# A nanobody against a DUF721 domain, substitution by substitution

An exposed tyrosine dominated the binding site on the target, a DUF721 domain-containing protein from unclassified Gammaproteobacteria. It projected from a helical surface into the binder, a 122-residue nanobody. All structures and binding outcomes described here were computed, not measured in the laboratory.

Target sequence: MIRKNPSSISKILNSKLGKMSNLIKEINRHNKITSKIKGLLPKEDADHLVDANISKDGTLILLVDSSEWAARIRYIAPDLVKKKIIVKVLPQKN

Starting nanobody sequence: QVQLQESGGGLVQAGGSLRLSCAAAGRTSSIYDLGWFRQAPGKEREFVGTMNWSSGNTYYADSVKGRFIISRDNAKNTVYLQMNSLKPEDTAVYYCAATVEDPRTGAYSAYWGQGTQVTVSS

The predicted pose of the binder on its target:
Amino acid sequence: MIRKNPSSISKILNSKLGKMSNLIKEINRHNKITSKIKGLLPKEDADHLVDANISKDGTLILLVDSSEWAARIRYIAPDLVKKKIIVKVLPQKN
Amino acid sequence: QVQLQESGGGLVQAGGSLRLSCAAAGRTSSIYDLGWFRQAPGKEREFVGTMNWSSGNTYYADSVKGRFIISRDNAKNTVYLQMNSLKPEDTAVYYCAATVEDPRTGAYSAYWGQGTQVTVSS
């Protein structure tokens, strides 16, 4: 009978914990960036910012809940940071 | 790369009308939206309205909706703000603004005019 290697089981568990830790870190990074950008925006515009993130090439990516608020944010966001800015809109619902 | 110059400001009585102009120069083919903001003394700059350059679709702040109309003259690269039923609270410096999309990256830049004063007397 072949006995399972304890080191192999520990390696599998550590890999799953590592993936969980990475996900939590990514969520926290998004929340921190989003809070910072909301603090720079006027309150009305901040209330419509869903998410903010910085891509690996340094581009600030803003997710906004409607095309109307995205249009407003495109005017004001470029003055707030020294980064390239892309503004995306949530898929529209009926 | 886009220069904006406002004109048409002045003094007008409450209930009156005034038309502002914004002449765009430079790389105007790159304009994504063109619109208007205003700033009253001691207040933060406030969104007034915007027009998508390609579709002509407009969107206005609630405070001016139904009273202000954005239009354009394609031949002159000029955008207008028709202000009707003016109120003393419309008194402000009015700024033209444009957003520009870099088609290579999708990134946005914003450009601002120097402003034109509108004063509405009661």

Numbering runs sequentially along each chain and follows no antibody scheme. The tyrosine, target Tyr75, met all three binding loops (CDR1, CDR2 and CDR3) and the framework. Binder Asp33, Phe37, Thr50, Ala97, Thr99, Ala110 and Trp112 packed around it, while Thr50 and the backbones of Leu34 and Gly35 hydrogen-bonded to it. Nearby, CDR3 ran alongside a target strand comprising Ile85, Ile86 and Val87.

Each round altered the best design so far, called the parent sequence, and was judged against it. Substitutions always refer to the binder.

## Round 1: p.Tyr108Asp

The p.Tyr108Asp variant was classified as strongly affinity-reducing in the prediction. In CDR3, Tyr108 had packed against target Arg74 and shared a backbone hydrogen bond with target Ile85. With aspartate, no reliable complex emerged. Although a carboxylate can pair with arginine, this position probably needed nonpolar surface to lie against the arginine's long side chain.

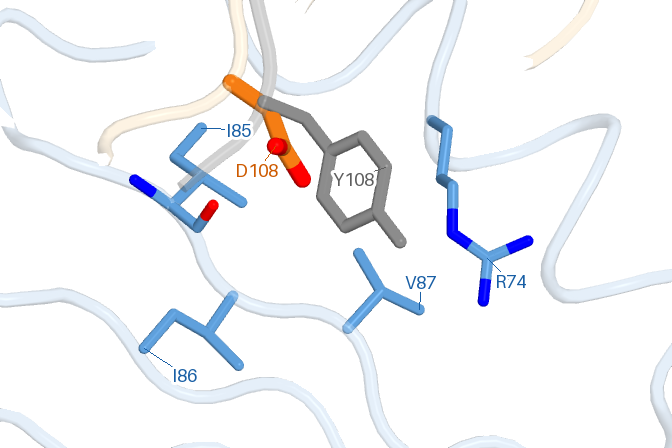
The p.Tyr108Asp variant overlaid on the parent pose near target Arg74, Ile85, Ile86 and Val87, with the old side chain gray, the new one orange and target residues blue. Here and below, any dashes link polar atoms that lie close in one sampled model; the description keeps to bonds found in a majority of the models.

## Round 2: p.Thr105Phe

For p.Thr105Phe, the model expected binding to fall sharply. Like the threonine before it, this CDR3 phenylalanine only grazed target Lys84 and Ile86, so its ring added bulk without useful packing. Elsewhere, binder Tyr59 exchanged contact with target Arg72 for Ala71. These modest changes did not explain so large a loss.

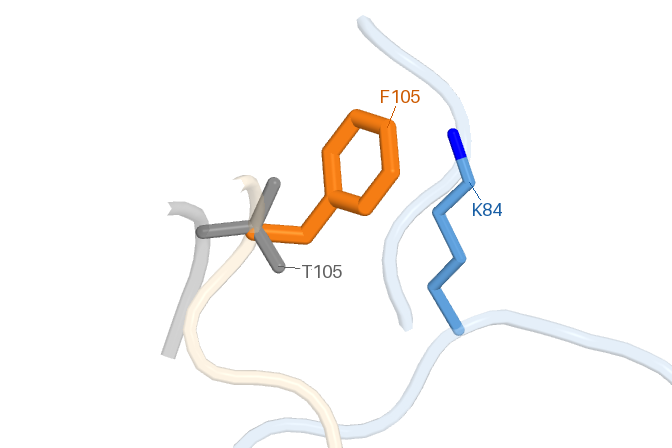
The p.Thr105Phe substitution beside target Lys84.

## Round 3: p.Asp33Lys

Predicted binding by the p.Asp33Lys variant trailed far behind that of the parent sequence. Asp33 of CDR1 had rested against target Tyr75, and the lysine variant could not be placed with confidence. A longer, positive side chain was plausibly unwelcome so near target Arg74.

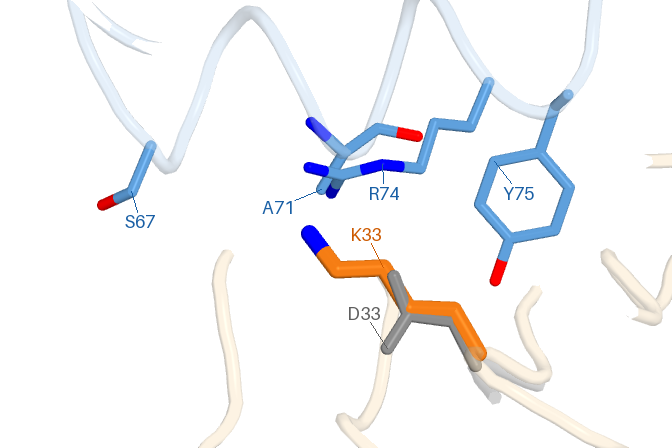
The p.Asp33Lys variant overlaid on the parent pose near target Ala71, Arg74 and Tyr75.

## Round 4: p.Thr105Ile

With p.Thr105Ile, the nanobody was predicted to rank above the parent sequence as a binder. Isoleucine turned threonine's glancing contact with target Lys84 into real packing, and binder Tyr59 traded target Arg72 for Ser67. Isoleucine retains threonine's branched shape but is nonpolar, and may have fitted the hydrocarbon stem of the lysine where phenylalanine had not. This variant became the parent sequence.

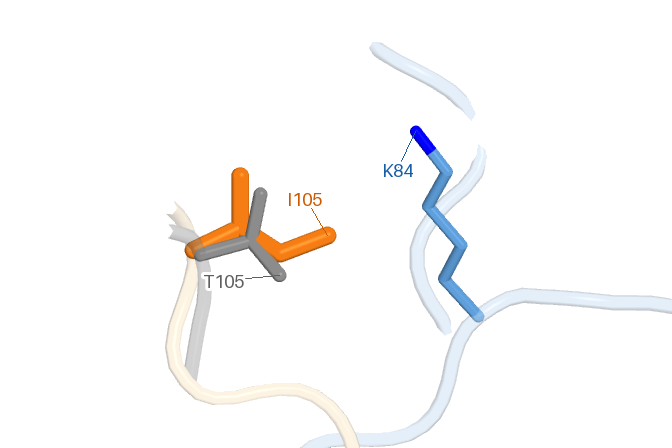
The p.Thr105Ile substitution beside target Lys84.

## Round 5: p.Ala110Met

Should p.Ala110Met be made, the model indicated, recognition of the target would deteriorate severely. Ala110 of CDR3 had nestled against target Tyr75 and Pro78, whereas methionine left the binding mode unresolved. The space between those two rings probably admitted only a small side chain.

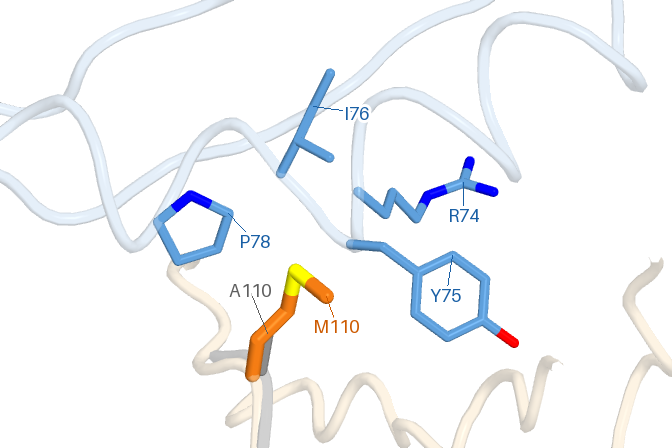
The p.Ala110Met variant overlaid on the parent pose near target Arg74, Tyr75, Ile76 and Pro78.

## Round 6: p.Asp33Ser, p.Ile105Pro and p.Tyr108Phe

Together, p.Asp33Ser, p.Ile105Pro and p.Tyr108Phe were predicted to be strongly affinity-reducing. Ser33 hydrogen-bonded to target Tyr75 where aspartate had packed, and Phe108 preserved the contacts with target Arg74 and Ile85. Pro105 lost the packing on target Lys84 and only brushed Ile86, while binder Tyr59 gained target Ala71. The missing negative charge and a stiffened CDR3 were both possible causes, but could not be separated.

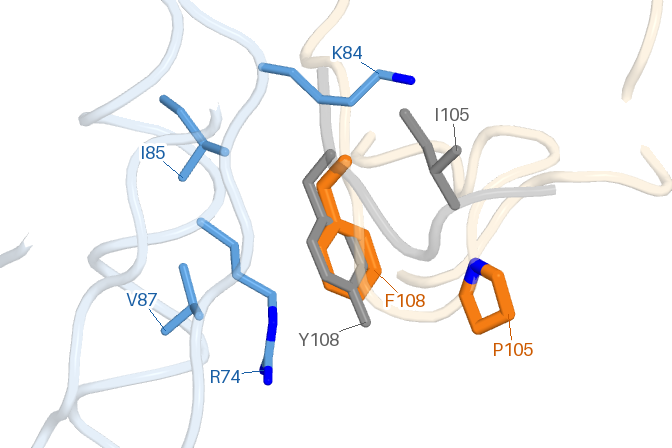
The p.Tyr108Phe and p.Ile105Pro substitutions with target Arg74, Lys84, Ile85 and Val87.

## Round 7: p.Tyr32Lys, p.Gly106Ala and p.Ala107Val

For p.Tyr32Lys with p.Gly106Ala and p.Ala107Val, the model expected a steep fall in binding. In CDR1, Tyr32 had packed on target Arg74, which lysine scarcely reached. In CDR3, Ala106 stayed as marginal to target Ile85 and Ile86 as glycine had been, while Val107 firmed up a slight contact with target Lys84. That added packing evidently did not offset the combined cost.

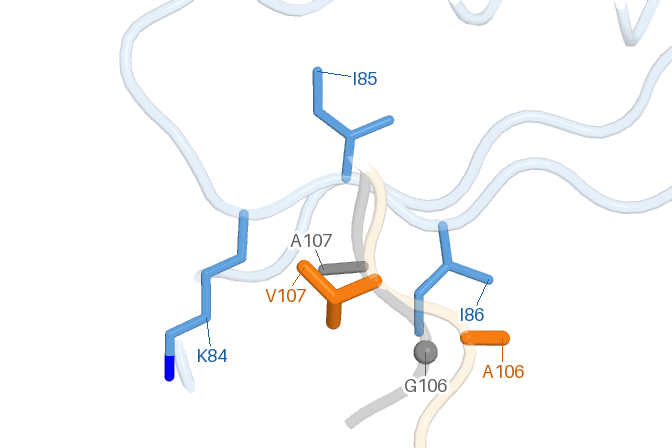
The p.Ala107Val and p.Gly106Ala substitutions beside target Lys84, Ile85 and Ile86.

## Round 8: p.Gly106Ala, p.Ala107Val and p.Ser109Lys

Modelled binding by the variant carrying p.Gly106Ala, p.Ala107Val and p.Ser109Lys trailed that of the parent sequence. Ala106 again skimmed the target strand, and Lys109, like serine, hardly met target Pro78. Val107 packed on target Lys84, but binder Ile105 ceased to do so, suggesting that one contact had merely replaced another. The loss was milder than in round 7, which had included Lys32 instead of Lys109.

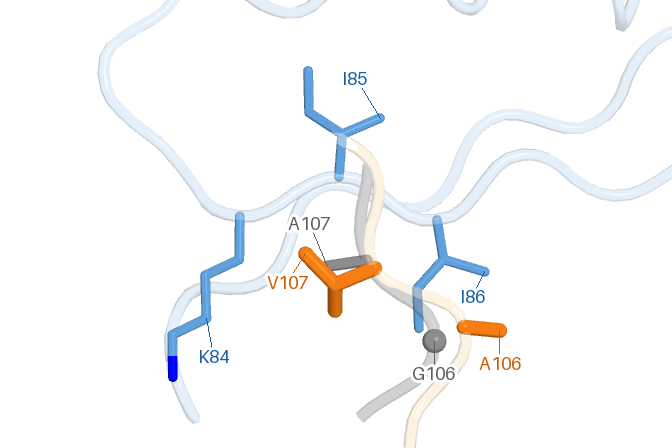
The p.Ala107Val and p.Gly106Ala substitutions of this variant with target Lys84, Ile85 and Ile86.

## Round 9: p.Tyr32Lys

With p.Tyr32Lys alone, the nanobody was predicted to rank far below the parent sequence. The aromatic ring that had packed on target Arg74 gave way to a like charge, and no dependable pose was found. In this background the substitution was damaging by itself, so it could have accounted for much of the loss in round 7.

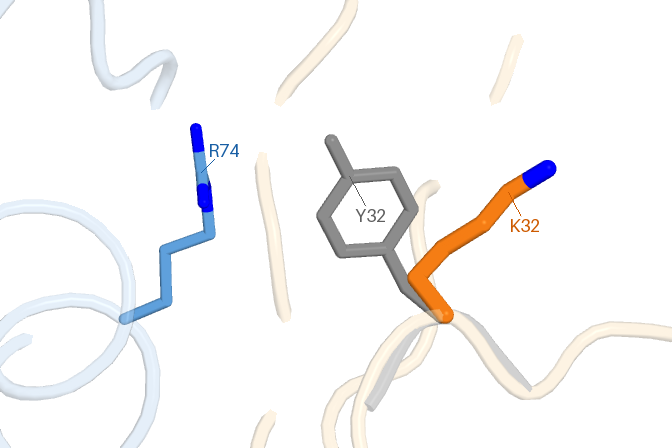
The p.Tyr32Lys variant overlaid on the parent pose beside target Arg74.

## Round 10: p.Gly35Leu, p.Ala107Leu and p.Tyr108Asp

Were p.Gly35Leu, p.Ala107Leu and p.Tyr108Asp made together, recognition was expected to deteriorate greatly. No credible complex remained. The backbone of Gly35 in CDR1 had hydrogen-bonded to target Tyr75, Ala107 had lain lightly along target Lys84 to Ile86, and Tyr108 had engaged target Arg74 and Ile85. Since Asp108 alone had been disruptive in round 1, little could be concluded about either leucine.

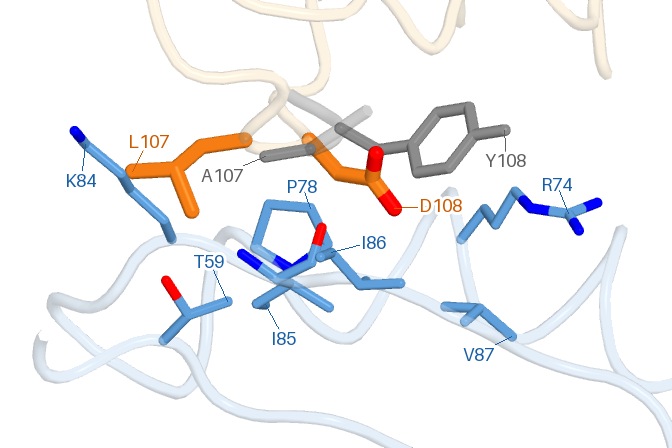
The p.Tyr108Asp and p.Ala107Leu substitutions overlaid on the parent pose near target Arg74, Pro78 and Lys84 to Val87.

## Round 11: p.Thr99Trp

The prediction classed p.Thr99Trp as strongly affinity-reducing. Thr99 of CDR3 had packed on both target Arg74 and Tyr75, and the tryptophan variant had no well-defined pose. Its large indole ring probably could not fit into a space that threonine already filled.

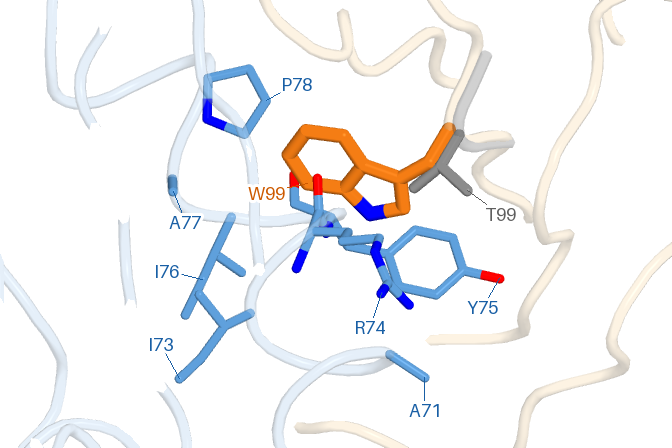
The p.Thr99Trp variant overlaid on the parent pose near target Ala71 and Ile73 to Pro78.

## Round 12: p.Tyr59Phe, p.Ala107Gly and p.Tyr108Trp

For p.Tyr59Phe, p.Ala107Gly and p.Tyr108Trp combined, the model expected binding to fall. In CDR2, Phe59 kept target Glu68 but exchanged Ser67 for Trp69 and Arg72. Gly107 lost alanine's faint touch on target Lys84. Trp108 retained tyrosine's contacts and also reached target Ile86 and Val87, but binder Tyr32 no longer packed on target Arg74. Broader contact in one place may thus have cost packing in another.

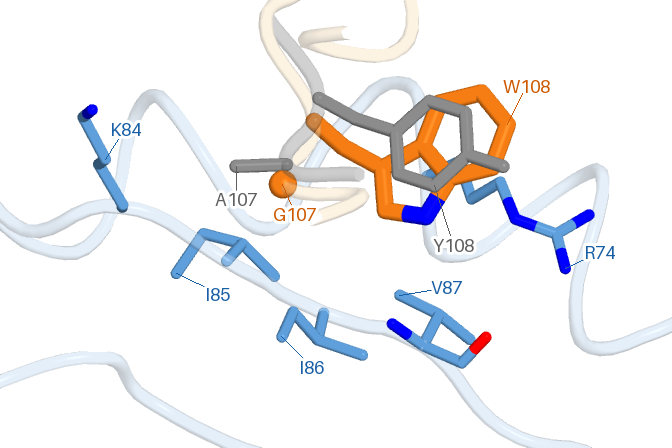
The p.Tyr108Trp and p.Ala107Gly substitutions with target Arg74 and Lys84 to Val87.

## Round 13: p.Leu34Met, p.Gly106Ala and p.Tyr108Ile

Predicted binding by the variant combining p.Leu34Met, p.Gly106Ala and p.Tyr108Ile surpassed that of the parent sequence. Met34 of CDR1 kept the backbone hydrogen bond to target Tyr75, and Ala106 remained at the fringe of target Ile85 and Ile86. Ile108 preserved both the packing on target Arg74 and the backbone bond to Ile85, so an aromatic ring was dispensable there.

These essentially unchanged contacts did not explain the gain. Alanine may have restrained the loop, and isoleucine favors strand geometry, but no substitution could be credited individually. All three were carried forward.

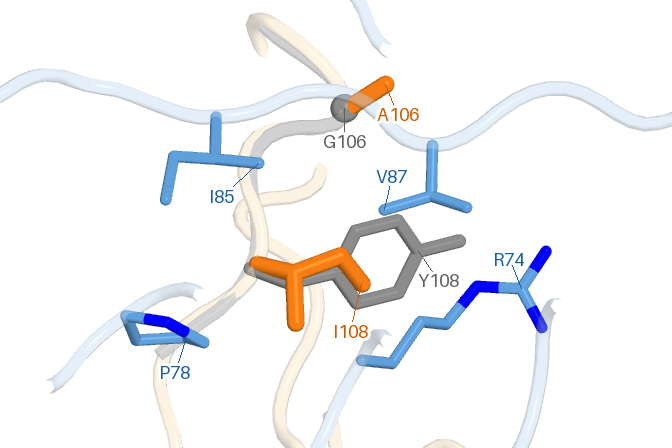
The p.Tyr108Ile and p.Gly106Ala substitutions with target Arg74, Pro78, Ile85 and Val87.

## Round 14: p.Tyr32Lys and p.Ile105Thr

With p.Tyr32Lys and p.Ile105Thr, the nanobody was predicted to rank above the parent sequence. Lys32 packed on target Arg74, as tyrosine had, despite their like charges, and binder Asp33 gained a salt bridge to that arginine. The restored Thr105 gave up packing on target Lys84, retaining only light contact with it and Ile86.

The salt bridge plausibly outweighed the repulsion. Lys32 had fared badly in round 9, so its effect apparently depended on the substitutions of round 13, on Thr105, or on both. This variant became the parent sequence.

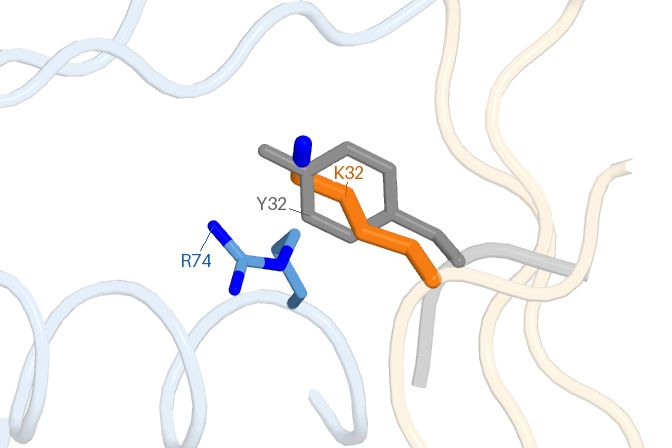
The p.Tyr32Lys substitution beside target Arg74.

## Round 15: p.Gly35Ile

Should p.Gly35Ile be introduced, the model suggested, recognition would worsen markedly. The backbone of Gly35 had hydrogen-bonded to target Tyr75, and with isoleucine the nanobody could not be reliably positioned. A side chain here probably occupied room needed by the tyrosine, an explanation also consistent with Leu35 in round 10.

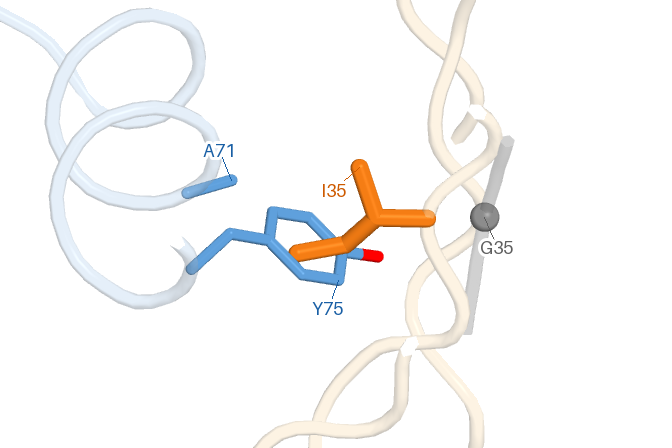
The p.Gly35Ile variant overlaid on the parent pose near target Ala71 and Tyr75.

## Round 16: p.Met34Leu and p.Ala106Gly

The paired reversions p.Met34Leu and p.Ala106Gly were computed to be strongly affinity-reducing. In the parent sequence, Met34 had made its backbone bond to target Tyr75, and Ala106 had come to pack on target Ile86. The variant yielded no trustworthy complex. At least one of the two residues therefore mattered in this background, perhaps through alanine's methyl group or methionine's influence on CDR1.

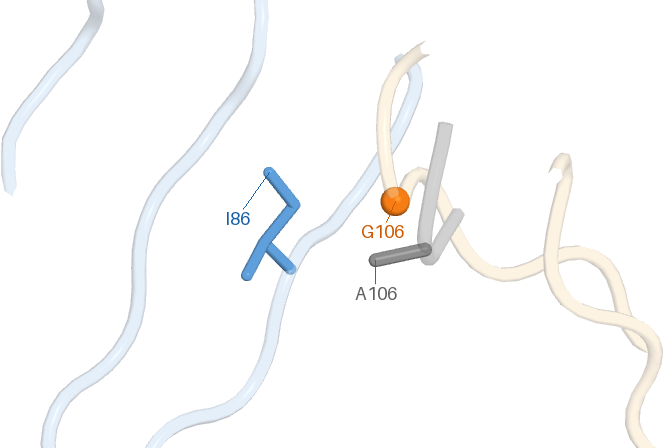
The p.Ala106Gly substitution beside target Ile86.

## Round 17: p.Tyr59His

For p.Tyr59His, the model expected binding to hold about level. Histidine kept tyrosine's packing on target Glu68 and added contact with target Arg72. This CDR2 position had changed partners in several rounds and seemed loosely constrained enough to accept a different ring. The parent sequence was retained.

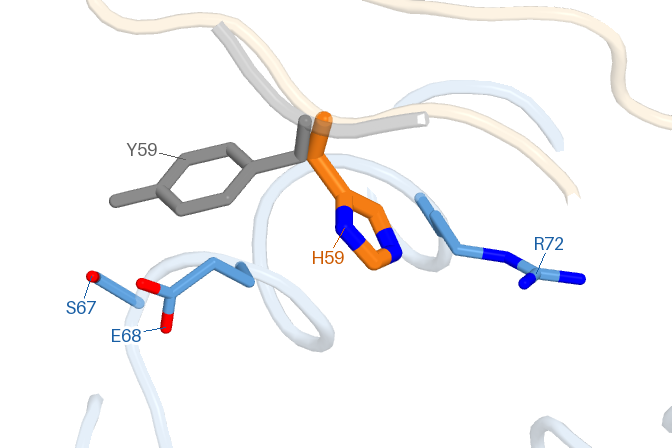
The p.Tyr59His substitution with target Ser67, Glu68 and Arg72.

## Round 18: p.Asp33Ser

Predicted binding by the p.Asp33Ser variant fell well short of that of the parent sequence. Asp33 had bridged to target Arg74 and packed on Tyr75, whereas serine gave no convincing pose. Being uncharged, serine could not form the salt bridge, and it probably left the repulsion between binder Lys32 and target Arg74 uncompensated.

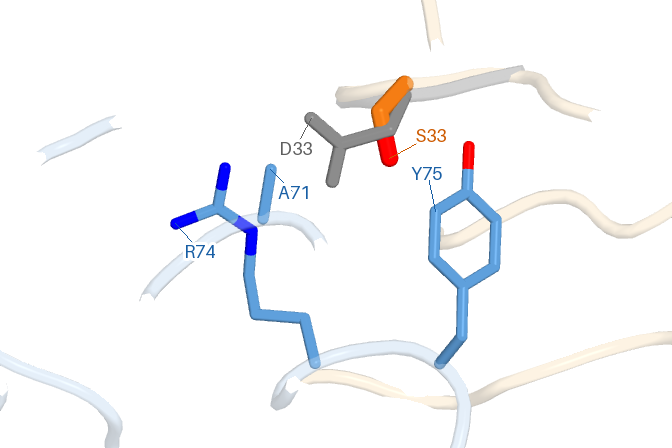
The p.Asp33Ser variant overlaid on the parent pose near target Ala71, Arg74 and Tyr75.

## Round 19: p.Asp33Phe, p.Gly35Ala and p.Ala107Leu

With p.Asp33Phe, p.Gly35Ala and p.Ala107Leu, the nanobody was expected to rank far below the parent sequence. Its placement was uncertain. Phe33 removed the charge that had paired with target Arg74, Ala35 added a methyl group beside target Tyr75, and Leu107 enlarged a residue already packed on target Lys84. Any of these might have contributed.

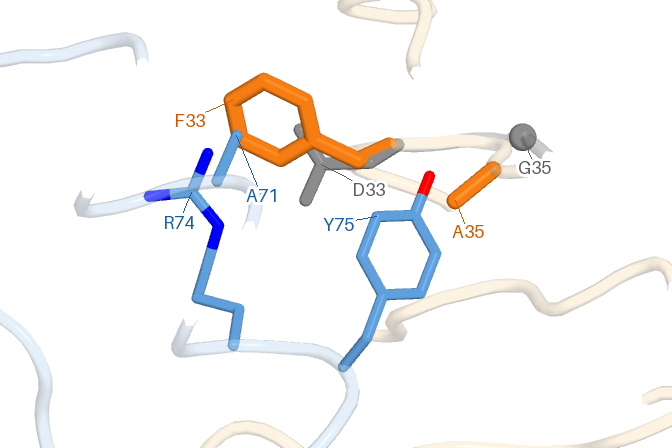
The p.Asp33Phe and p.Gly35Ala substitutions overlaid on the parent pose near target Ala71, Arg74 and Tyr75.

## The resulting design

The best design overall was that of round 14, which differed from the start by p.Tyr32Lys, p.Leu34Met, p.Gly106Ala and p.Tyr108Ile. It was predicted to bind far better than the starting nanobody, with a confidently modelled interface.

Final nanobody sequence: QVQLQESGGGLVQAGGSLRLSCAAAGRTSSIKDMGWFRQAPGKEREFVGTMNWSSGNTYYADSVKGRFIISRDNAKNTVYLQMNSLKPEDTAVYYCAATVEDPRTAAISAYWGQGTQVTVSS

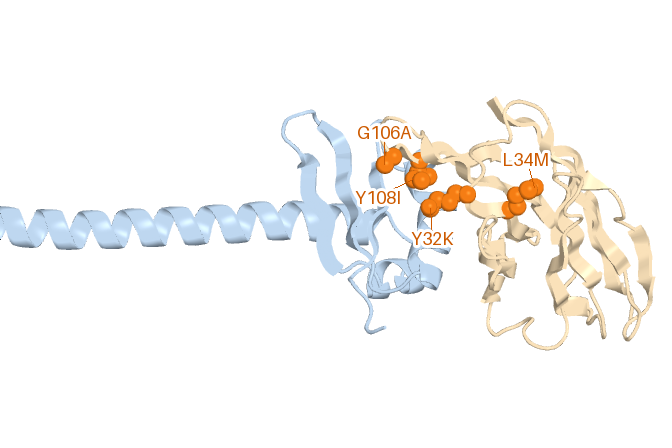
The whole final complex, with the target pale blue, the binder pale orange and the side chains that differ from the start shown as orange spheres.

## What the predictions favored at this site

Above all, the predictions favored a close-fitting cradle for target Tyr75. Binder Gly35, Thr99 and Ala110 were best left small, since enlarging any one of them brought a large predicted loss. Binder Phe37, Thr50, Ala97 and Trp112 completed the cradle, and framework Arg45 and Trp112 made polar contacts with target Asp79, although none of these was varied.

Target Arg74 called for both an opposite charge and nonpolar packing. Aspartate at binder position 33 supplied the charge, and every variant that replaced it fared much worse. Position 108 supplied packing and a backbone bond to target Ile85. Isoleucine served there in the best design, whereas aspartate was strongly disfavored.

Along target Lys84 to Ile86, the predictions favored compact CDR3 residues: threonine or isoleucine rather than phenylalanine at 105, and alanine at 106 and 107. Ala106 and Met34 were best kept together, and Lys32 was favorable only in a suitable background. Position 59 accepted either tyrosine or histidine. The changes to avoid were added bulk around target Tyr75, loss of the binder's negative charge at 33, and a carboxylate in place of the packing side chain at 108.